A nanobody against RlpA, swap by swap

The surface in question on RlpA, a probable bacterial endolytic peptidoglycan transglycosylase, was a patch of short strands and neighbouring loops. It mixed greasy leucines, prolines and aromatic rings with charged side chains.

The target sequence: MKRQLFYLWAALRWLPLMLVFTPAMEAPLVAHLTQADKPIKVWVGNASWYGPGFQGRKTANGERYDTEALTAAHPTLPFGSIVRIVNRRTGAFEVVRINDRGPYQEGREIDVSHRVARKIGLVKSGVCQVRLELLQLPPHR

The starting nanobody: QVQLQESGGGLVQAGGSLRLSCAASGSLFSSYDTTWYRQAPGKQREWVATMGKNGRTLYASSVEGRFTLSRDNAKNTVYLQMNSLKPEDTAVYYCNLEGRGVNYWGQGTQVTVSS

Backbone model:
Amino acid sequence: MKRQLFYLWAALRWLPLMLVFTPAMEAPLVAHLTQADKPIKVWVGNASWYGPGFQGRKTANGERYDTEALTAAHPTLPFGSIVRIVNRRTGAFEVVRINDRGPYQEGREIDVSHRVARKIGLVKSGVCQVRLELLQLPPHR
Amino acid sequence: QVQLQESGGGLVQAGGSLRLSCAASGSLFSSYDTTWYRQAPGKQREWVATMGKNGRTLYASSVEGRFTLSRDNAKNTVYLQMNSLKPEDTAVYYCNLEGRGVNYWGQGTQVTVSS
């Protein structure tokens, strides 16, 4: 009985380690799912990024804009949509979550955070043509 | 308080058409983004199409060219015209309004497409 309890205690110690060994299911889970799944929609449009002065402002879904978050504004997609944004000239990409509305200027499809703009080479040009790949919709809760 | 009522579902042969309606009371569609979702048995709920409050539309690739959103502001109703229906379109279709930090859902309407 006591040796059996010791083995069960040791197994429970290793169970948390096994759960830690599945960090891909928690932290980068969206990236793994999106690489395995066919996109729900693929299209092309012009991307821009938030200018200075927006840090901490309330987004349309009630969050706050963070220049370092992997987020974007889209005029139509449901909030929480997961979209891969690919710079069509360079192939640089990032995966974003929709948490805001806009842009409403004709010819613009998506505004990305400053971090995303840095990653995909959009900061200097201000605008670039991207391929958008809708990978996942939010849970309905 | 917003209430949504879907209608227009039914049984149709492949290649046929249906028009779904989502009528709202208690608020105007122009204040919200309107989304149609669908769910087949044993599958996750799937995005179909969205009309932004400004009238812009966006469709899933699986339905683009076959389905069309429209809005009648006088009747406070959004329509989903579904043409060239396929058996894989069989699902319960849900209307959703989202905006101002809230979501509203209808109860759904069944669409069944037979071969």
């Amino acid at each position: 009985m006591k040796r059996q309890l010791f083995y069960l205690w040791a197994a429970l110690r290793w169970l948390p380690l096994m759960l830690v060994f599945t960090p891909a299911m928690e932290a980068p889970l969206v990236a793994h799912l999106t690489q395995a799944d066919k996109p729900i929609k693929v299209w092309v449009g012009n991307a821009s990024w938030y200018g200075p002065g927006f840090q901490g402002r309330k987004t349309a879904n009630g969050e706050r804009y963070d220049t370092e978050a992997l987020t974007a504004a889209h005029p139509t997609l449901p909030f929480g949509s997961i979209v891969r944004i690919v710079n069509r000239r360079t192939g640089a990409f990032e995966v974003v979550r929709i948490n805001d509305r806009g842009p409403y200027q004709e010819g613009r499809e998506i505004d990305v955070s400053h971090r995303v703009a840095r990653k995909i080479g959009l900061v200097k040009s201000g605008v670039c043509q991207v391929r958008l790949e809708l990978l996942q919709l939010p849970p309905h809760r | 308080q917003v209430q949504l009522q879907e209608s227009g579902g039914g049984l149709v042969q492949a290649g046929g058409s249906l028009r779904l309606s989502c009528a709202a009371s208690g608020s105007l569609f122009s204040s919200y983004d309107t989304t149609w979702y669908r769910q087949a048995p044993g599958k996750q709920r799937e995005w179909v199409a969205t009309m932004g409050k400004n009238g812009r539309t966006l469709y899933a690739s699986s339905v683009e060219g076959r389905f069309t959103l429209s809005r009648d502001n006088a009747k406070n109703t959004v329509y989903l015209q579904m043409n060239s229906l396929k058996p894989e379109d069989t699902a319960v279709y849900y209307c959703n309004l989202e905006g101002r930090g809230v979501n509203y859902w209808g109860q759904g309407t069944q669409v069944t497409v037979s071969s």

Residues are numbered sequentially along each chain, without an antibody numbering scheme, and CDR1 to CDR3 are the nanobody's variable loops. Every structure and binding effect here came from computation, so each is a plausible guess and none is a measurement. A script chose the swaps, applying them to the best design so far, called the parent. The starting nanobody could not be placed confidently on the target.

Trial 1 swapped L to M at position 58 in CDR2 and E to V at position 98 in CDR3, and the variant was predicted to bind more weakly. One greasy side chain became more flexible, and a negative charge disappeared. Neither design had a trustworthy placement, so no contacts explained the result.

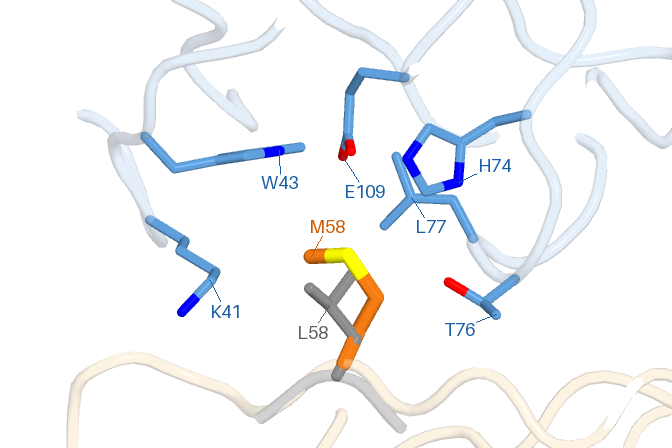
L to M at binder position 58 with target K41, W43, T76 and L77, showing the old side chain in gray, the new in orange and target residues in blue. In every panel, a dashed line is a polar contact in that particular model; the description keeps to bonds found in a majority of the models.

Trial 2 changed G to A at position 52 and R to G at position 56, both in CDR2. Predicted binding weakened. These swaps shifted where the backbone could flex and removed a positive charge, but the docking remained too uncertain to blame either.

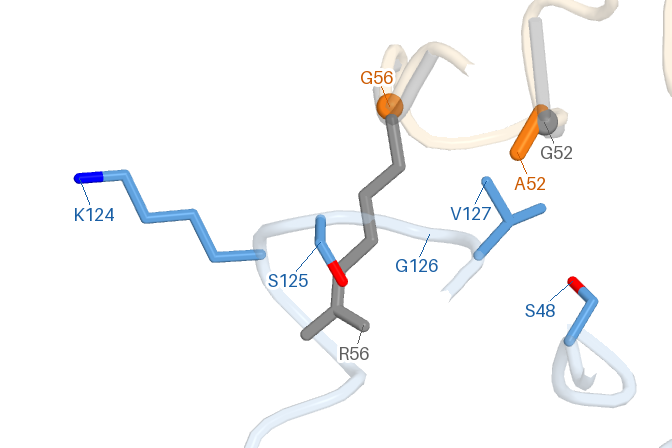
G to A at 52 and R to G at 56 with target S48, K124, S125 and V127, the old binder overlaid on the new pose.

Trial 3 tried T to Y at position 57, which was also expected to bind more weakly. The large aromatic ring in CDR2 did not settle the nanobody on any site.

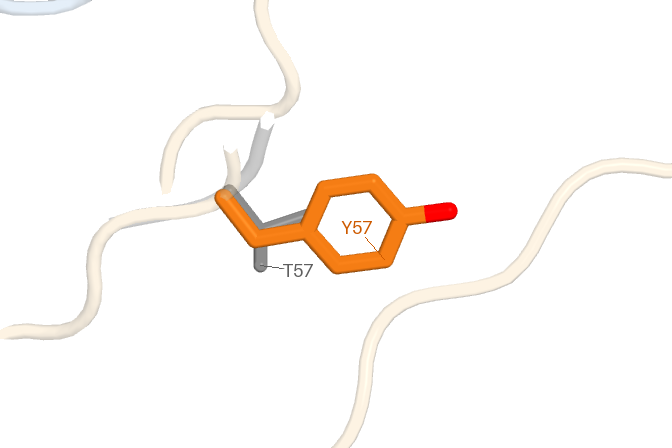
T to Y at 57, with no target residue near enough to draw.

In trial 4, T to L at position 35 gave a weaker predicted binder. A small polar CDR1 residue became bigger and greasier, with no dependable contacts before or after.

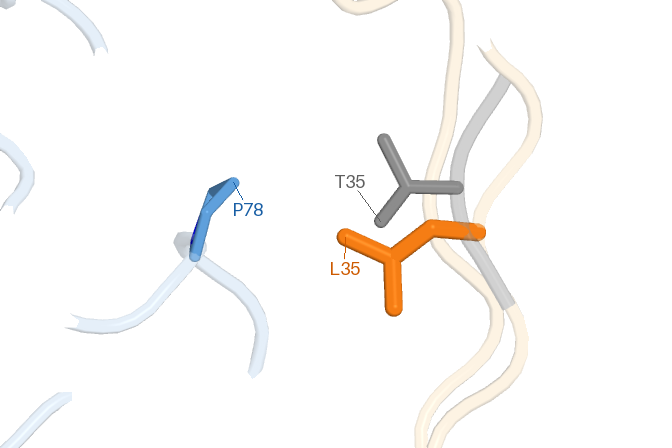
T to L at 35 with target P78.

Trial 5 combined N to L at position 54, Y to F at position 59 and E to G at position 98. The trio was predicted to bind more weakly. It stripped polar groups from CDR2 and a charge from CDR3, and the unresolved placement left their separate effects unknown.

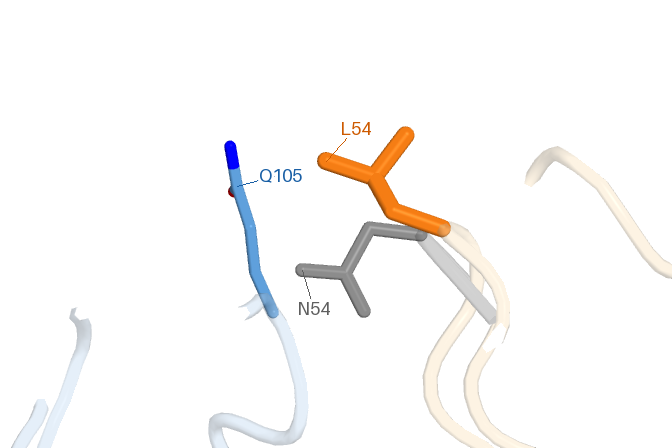
N to L at 54 with target Q105, the old binder overlaid on the new pose.

Trial 6 swapped T to D at position 35, and modelled binding weakened. An acid thus did no better than leucine at this CDR1 position, again without a reliable structure to say why.

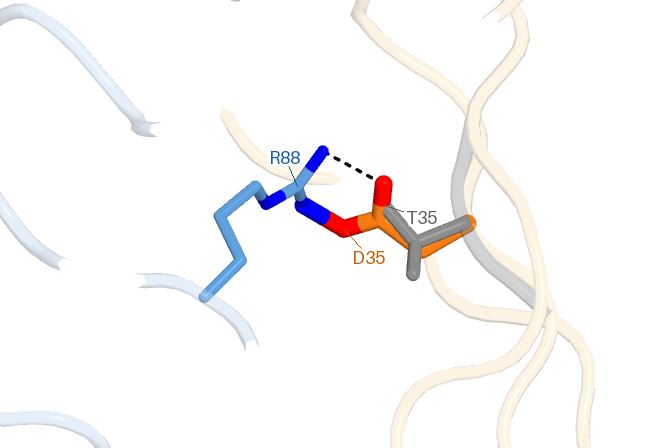
T to D at 35 with target R88, the old binder overlaid on the new pose.

Trial 7 brought T to I at position 35, T to F at position 50 and N to M at position 54. This design was predicted to bind more weakly. The added hydrophobic bulk in CDR1 and CDR2 found no definite site, and the starting sequence remained the parent.

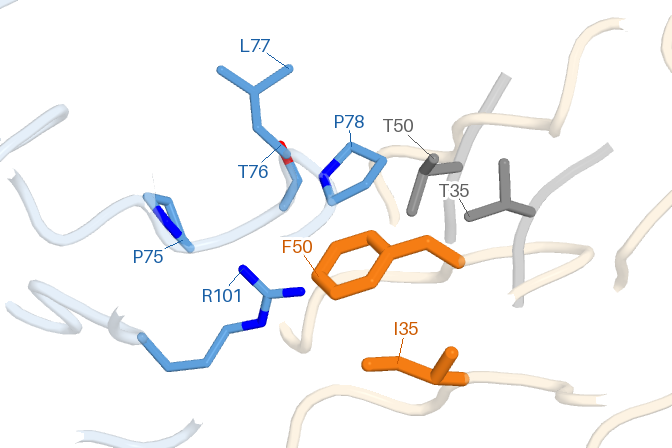
T to I at 35 and T to F at 50 with target P75, T76, L77, P78 and R101.

Trial 8 paired N to L at position 54 with L to I at position 58, and the result was predicted to bind much more tightly. A credible complex appeared. In CDR2, L54 rested against the target's Y104, while I58 nestled among the target's K41, W43, T76 and L77.

Leucine suits an aromatic face better than polar asparagine does, and isoleucine, which branches nearer the backbone than leucine, may have fitted its hollow better. Neither swap was tested alone, and L54 had not been enough in the different company of trial 5. Both were carried into the new parent.

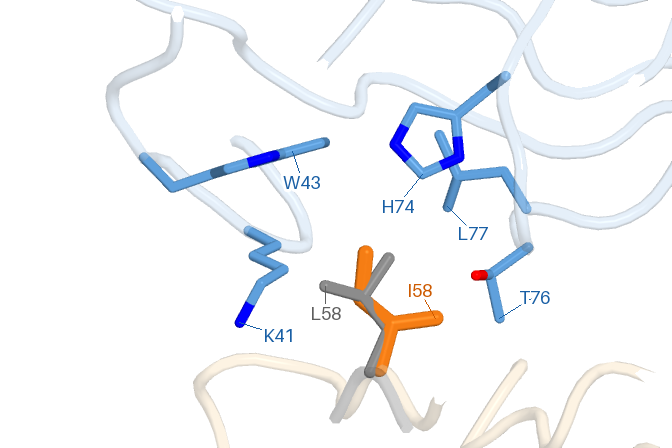
L to I at 58 with target K41, W43, H74, T76 and L77.

Trial 9 changed D to L at position 33 in CDR1. The variant was expected to bind far more weakly. The parent's D33 formed a salt bridge, a pairing of opposite charges, with the target's R101. Leucine could not supply that charge, and the placement became uncertain, suggesting that the bridge helped anchor this parent.

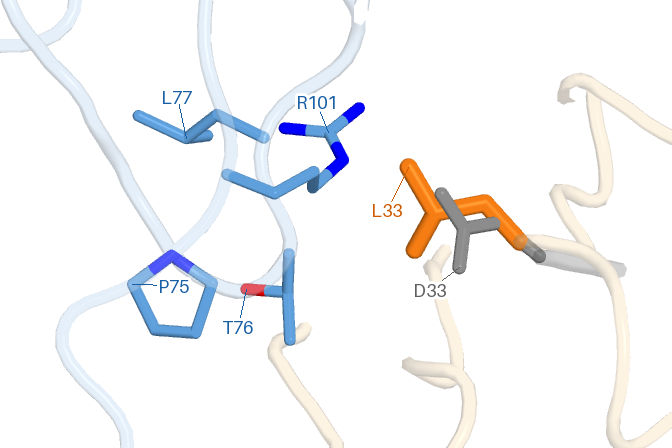
D to L at 33 with target P75, T76, L77 and R101.

Trial 10 made three CDR2 swaps: M to F at position 51, I to V at position 58 and Y to R at position 59. Predicted binding became much weaker. In the parent, M51 grazed the target's T76, I58 filled its hollow and Y59 made a backbone hydrogen bond to the target's K41. The variant had no dependable placement. Valine may have underfilled the hollow, though the larger ring or the new charge could also have been responsible.

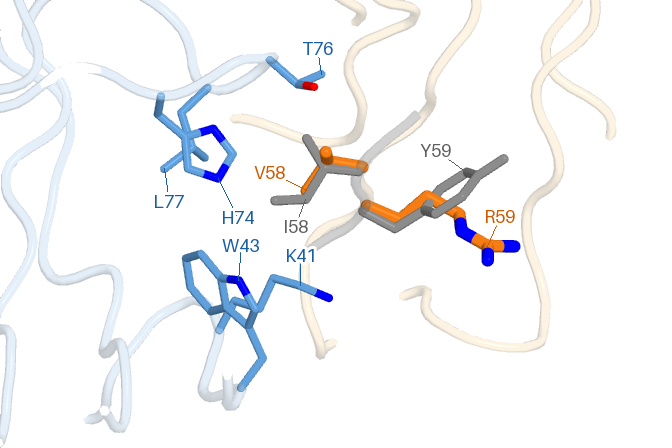
I to V at 58 and Y to R at 59 with target K41, W43, T76 and L77, the variant overlaid on the earlier pose.

With T to Y at position 50 and Y to E at position 59, trial 11 was predicted to bind far more weakly. The parent's T50 lay against the target's T76, so a tyrosine plausibly crowded that loop. The variant could not be docked with confidence, however, and the glutamate's share was unknown.

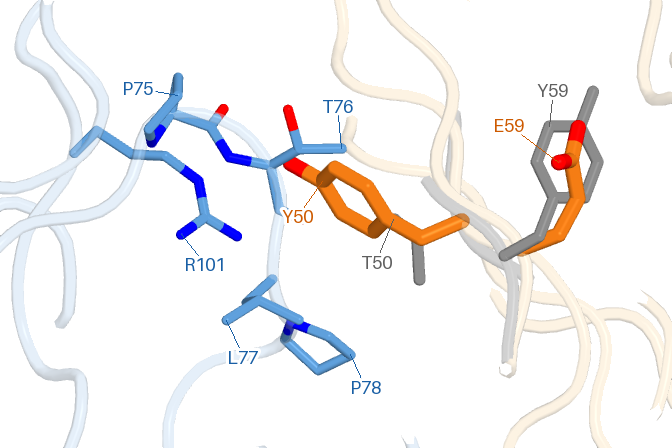
T to Y at 50 and Y to E at 59 with target P75, T76, P78 and R101, the variant overlaid on the earlier pose.

Trial 12 swapped D to T at position 33, giving a much weaker predicted binder. The salt bridge to the target's R101 became a hydrogen bond, and the binder's E98 picked up a salt bridge to that arginine. Meanwhile, framework residue S61 lost its backbone hydrogen bond with the target's I40. The replacement charge pair evidently did not make up for what was lost.

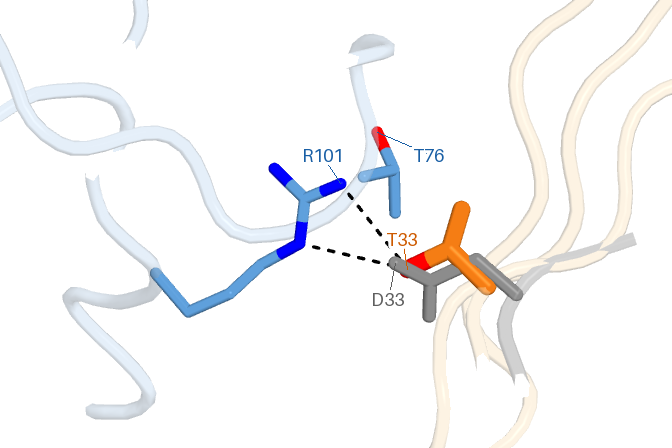
D to T at 33 with target T76 and R101.

Trial 13 tried Y to A at position 59, and the design was predicted to bind more tightly. Alanine kept the hydrogen bond to the target's K41, which used the binder's backbone and needed no ring. The unchanged contact did not explain the gain, but the tyrosine side chain appeared dispensable. This design became the parent.

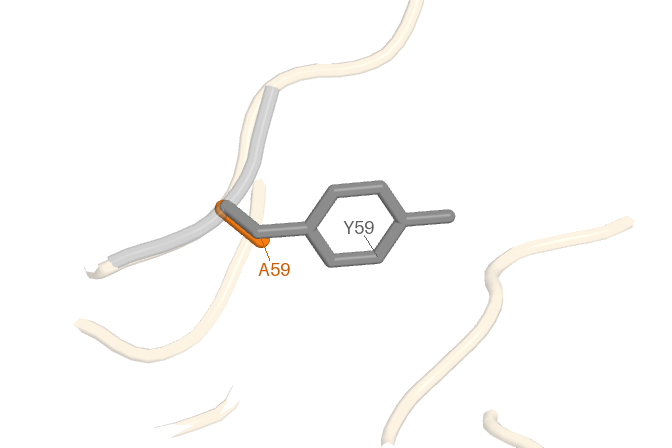
Y to A at 59, with no target residue near enough to draw.

Trial 14 combined D to L at position 33 with N to Q at position 103 in CDR3. Modelled binding was far weaker. The parent's N103 only brushed the target's H140, whereas D33 held the salt bridge to R101. As in trial 9, the complex became uncertain, which pointed to position 33 as the likelier cause.

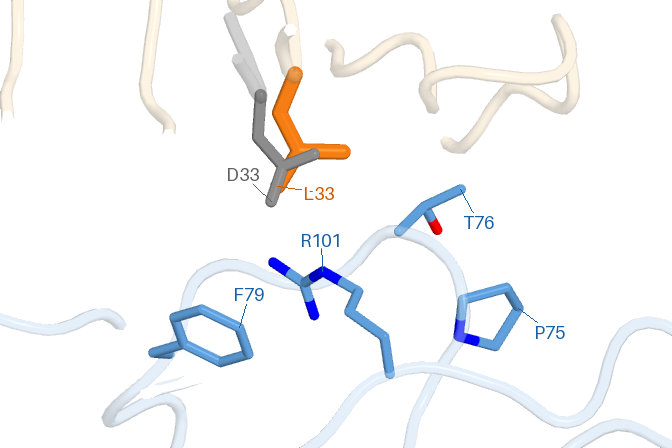
D to L at 33 with target P75, T76, F79 and R101.

Trial 15 changed D to S at position 33 and T to I at position 35, and this pair was expected to bind much more weakly. Serine gave up the charge facing the target's R101, and isoleucine added bulk where T35 had lightly touched the target's P78. With no reliable placement, the two effects could not be separated.

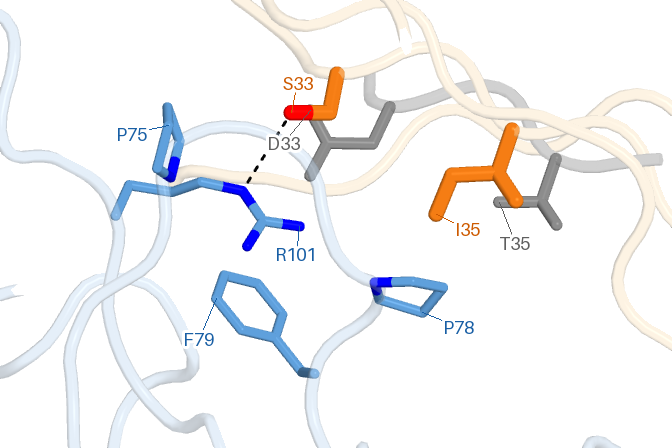
D to S at 33 and T to I at 35 with target P75, P78, F79 and R101.

Trial 16 swapped D to L at position 33, T to S at position 50 and N to Q at position 103. The design was predicted to bind much more tightly. L33 traded the salt bridge for close contact with the target's T76, P78 and R101. S50 only skimmed T76 and P78, and Q103 made no lasting target contact. The binder's E98 took over the salt bridge to R101 and added a hydrogen bond to the backbone of the target's F79.

This variant differed from trial 14 only by the serine at position 50, so one methyl group separated the two outcomes. Removing it may have let leucine settle against the target loop while E98 satisfied the arginine. Serine was never tried without the other swaps, so its benefit may depend on them. All three were kept.

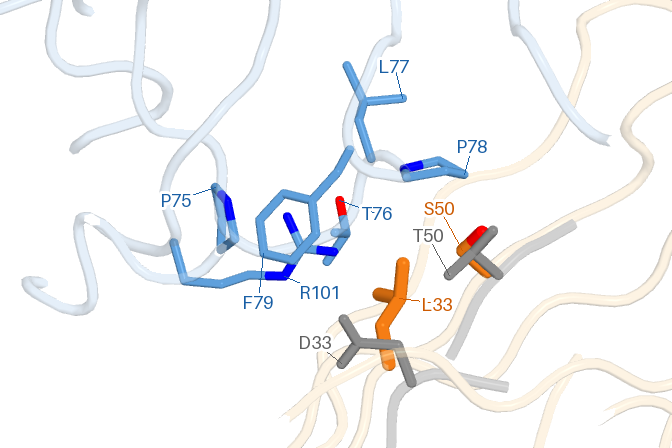
D to L at 33 and T to S at 50 with target T76, P78, F79 and R101.

That design was the best overall, with a confidently modelled interface and much tighter predicted binding than the start. It carried L33, S50, L54, I58, A59 and Q103.

The final nanobody: QVQLQESGGGLVQAGGSLRLSCAASGSLFSSYLTTWYRQAPGKQREWVASMGKLGRTIAASSVEGRFTLSRDNAKNTVYLQMNSLKPEDTAVYYCNLEGRGVQYWGQGTQVTVSS

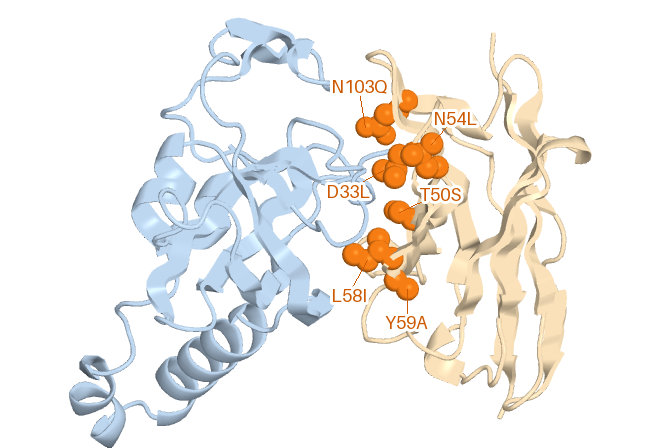
The whole final complex, with the target in pale blue, the binder in pale orange and side chains that differ from the start as orange spheres.

Against this target, the predictions favored hydrophobic cover around the loop from P75 to F79 and its neighbouring strands. On the binder, that meant leucine at 33 against target T76 and P78, isoleucine at 58 beside W43 and L77, and leucine at 54 on Y104. The framework helped too, with binder W47 against target I40, L77, L134 and L137, and binder R45 and W105 against target H140.

Around those contacts, the favored design matched charges: binder E98 with target R101, binder R56 with target E109, and binder E64 with target K41. Binder positions 59 and 61 held target K41 and I40 through backbone hydrogen bonds, and a small alanine served best at 59.

The predictions favored a small side chain at binder position 50, specifically serine when 33 was leucine. They argued against removing the acid at 33 while 50 remained threonine. More tentatively, since those swaps came in groups or lacked a reliable structure, they discouraged aromatic rings at 50, charges at 59 and replacing the threonine at 35.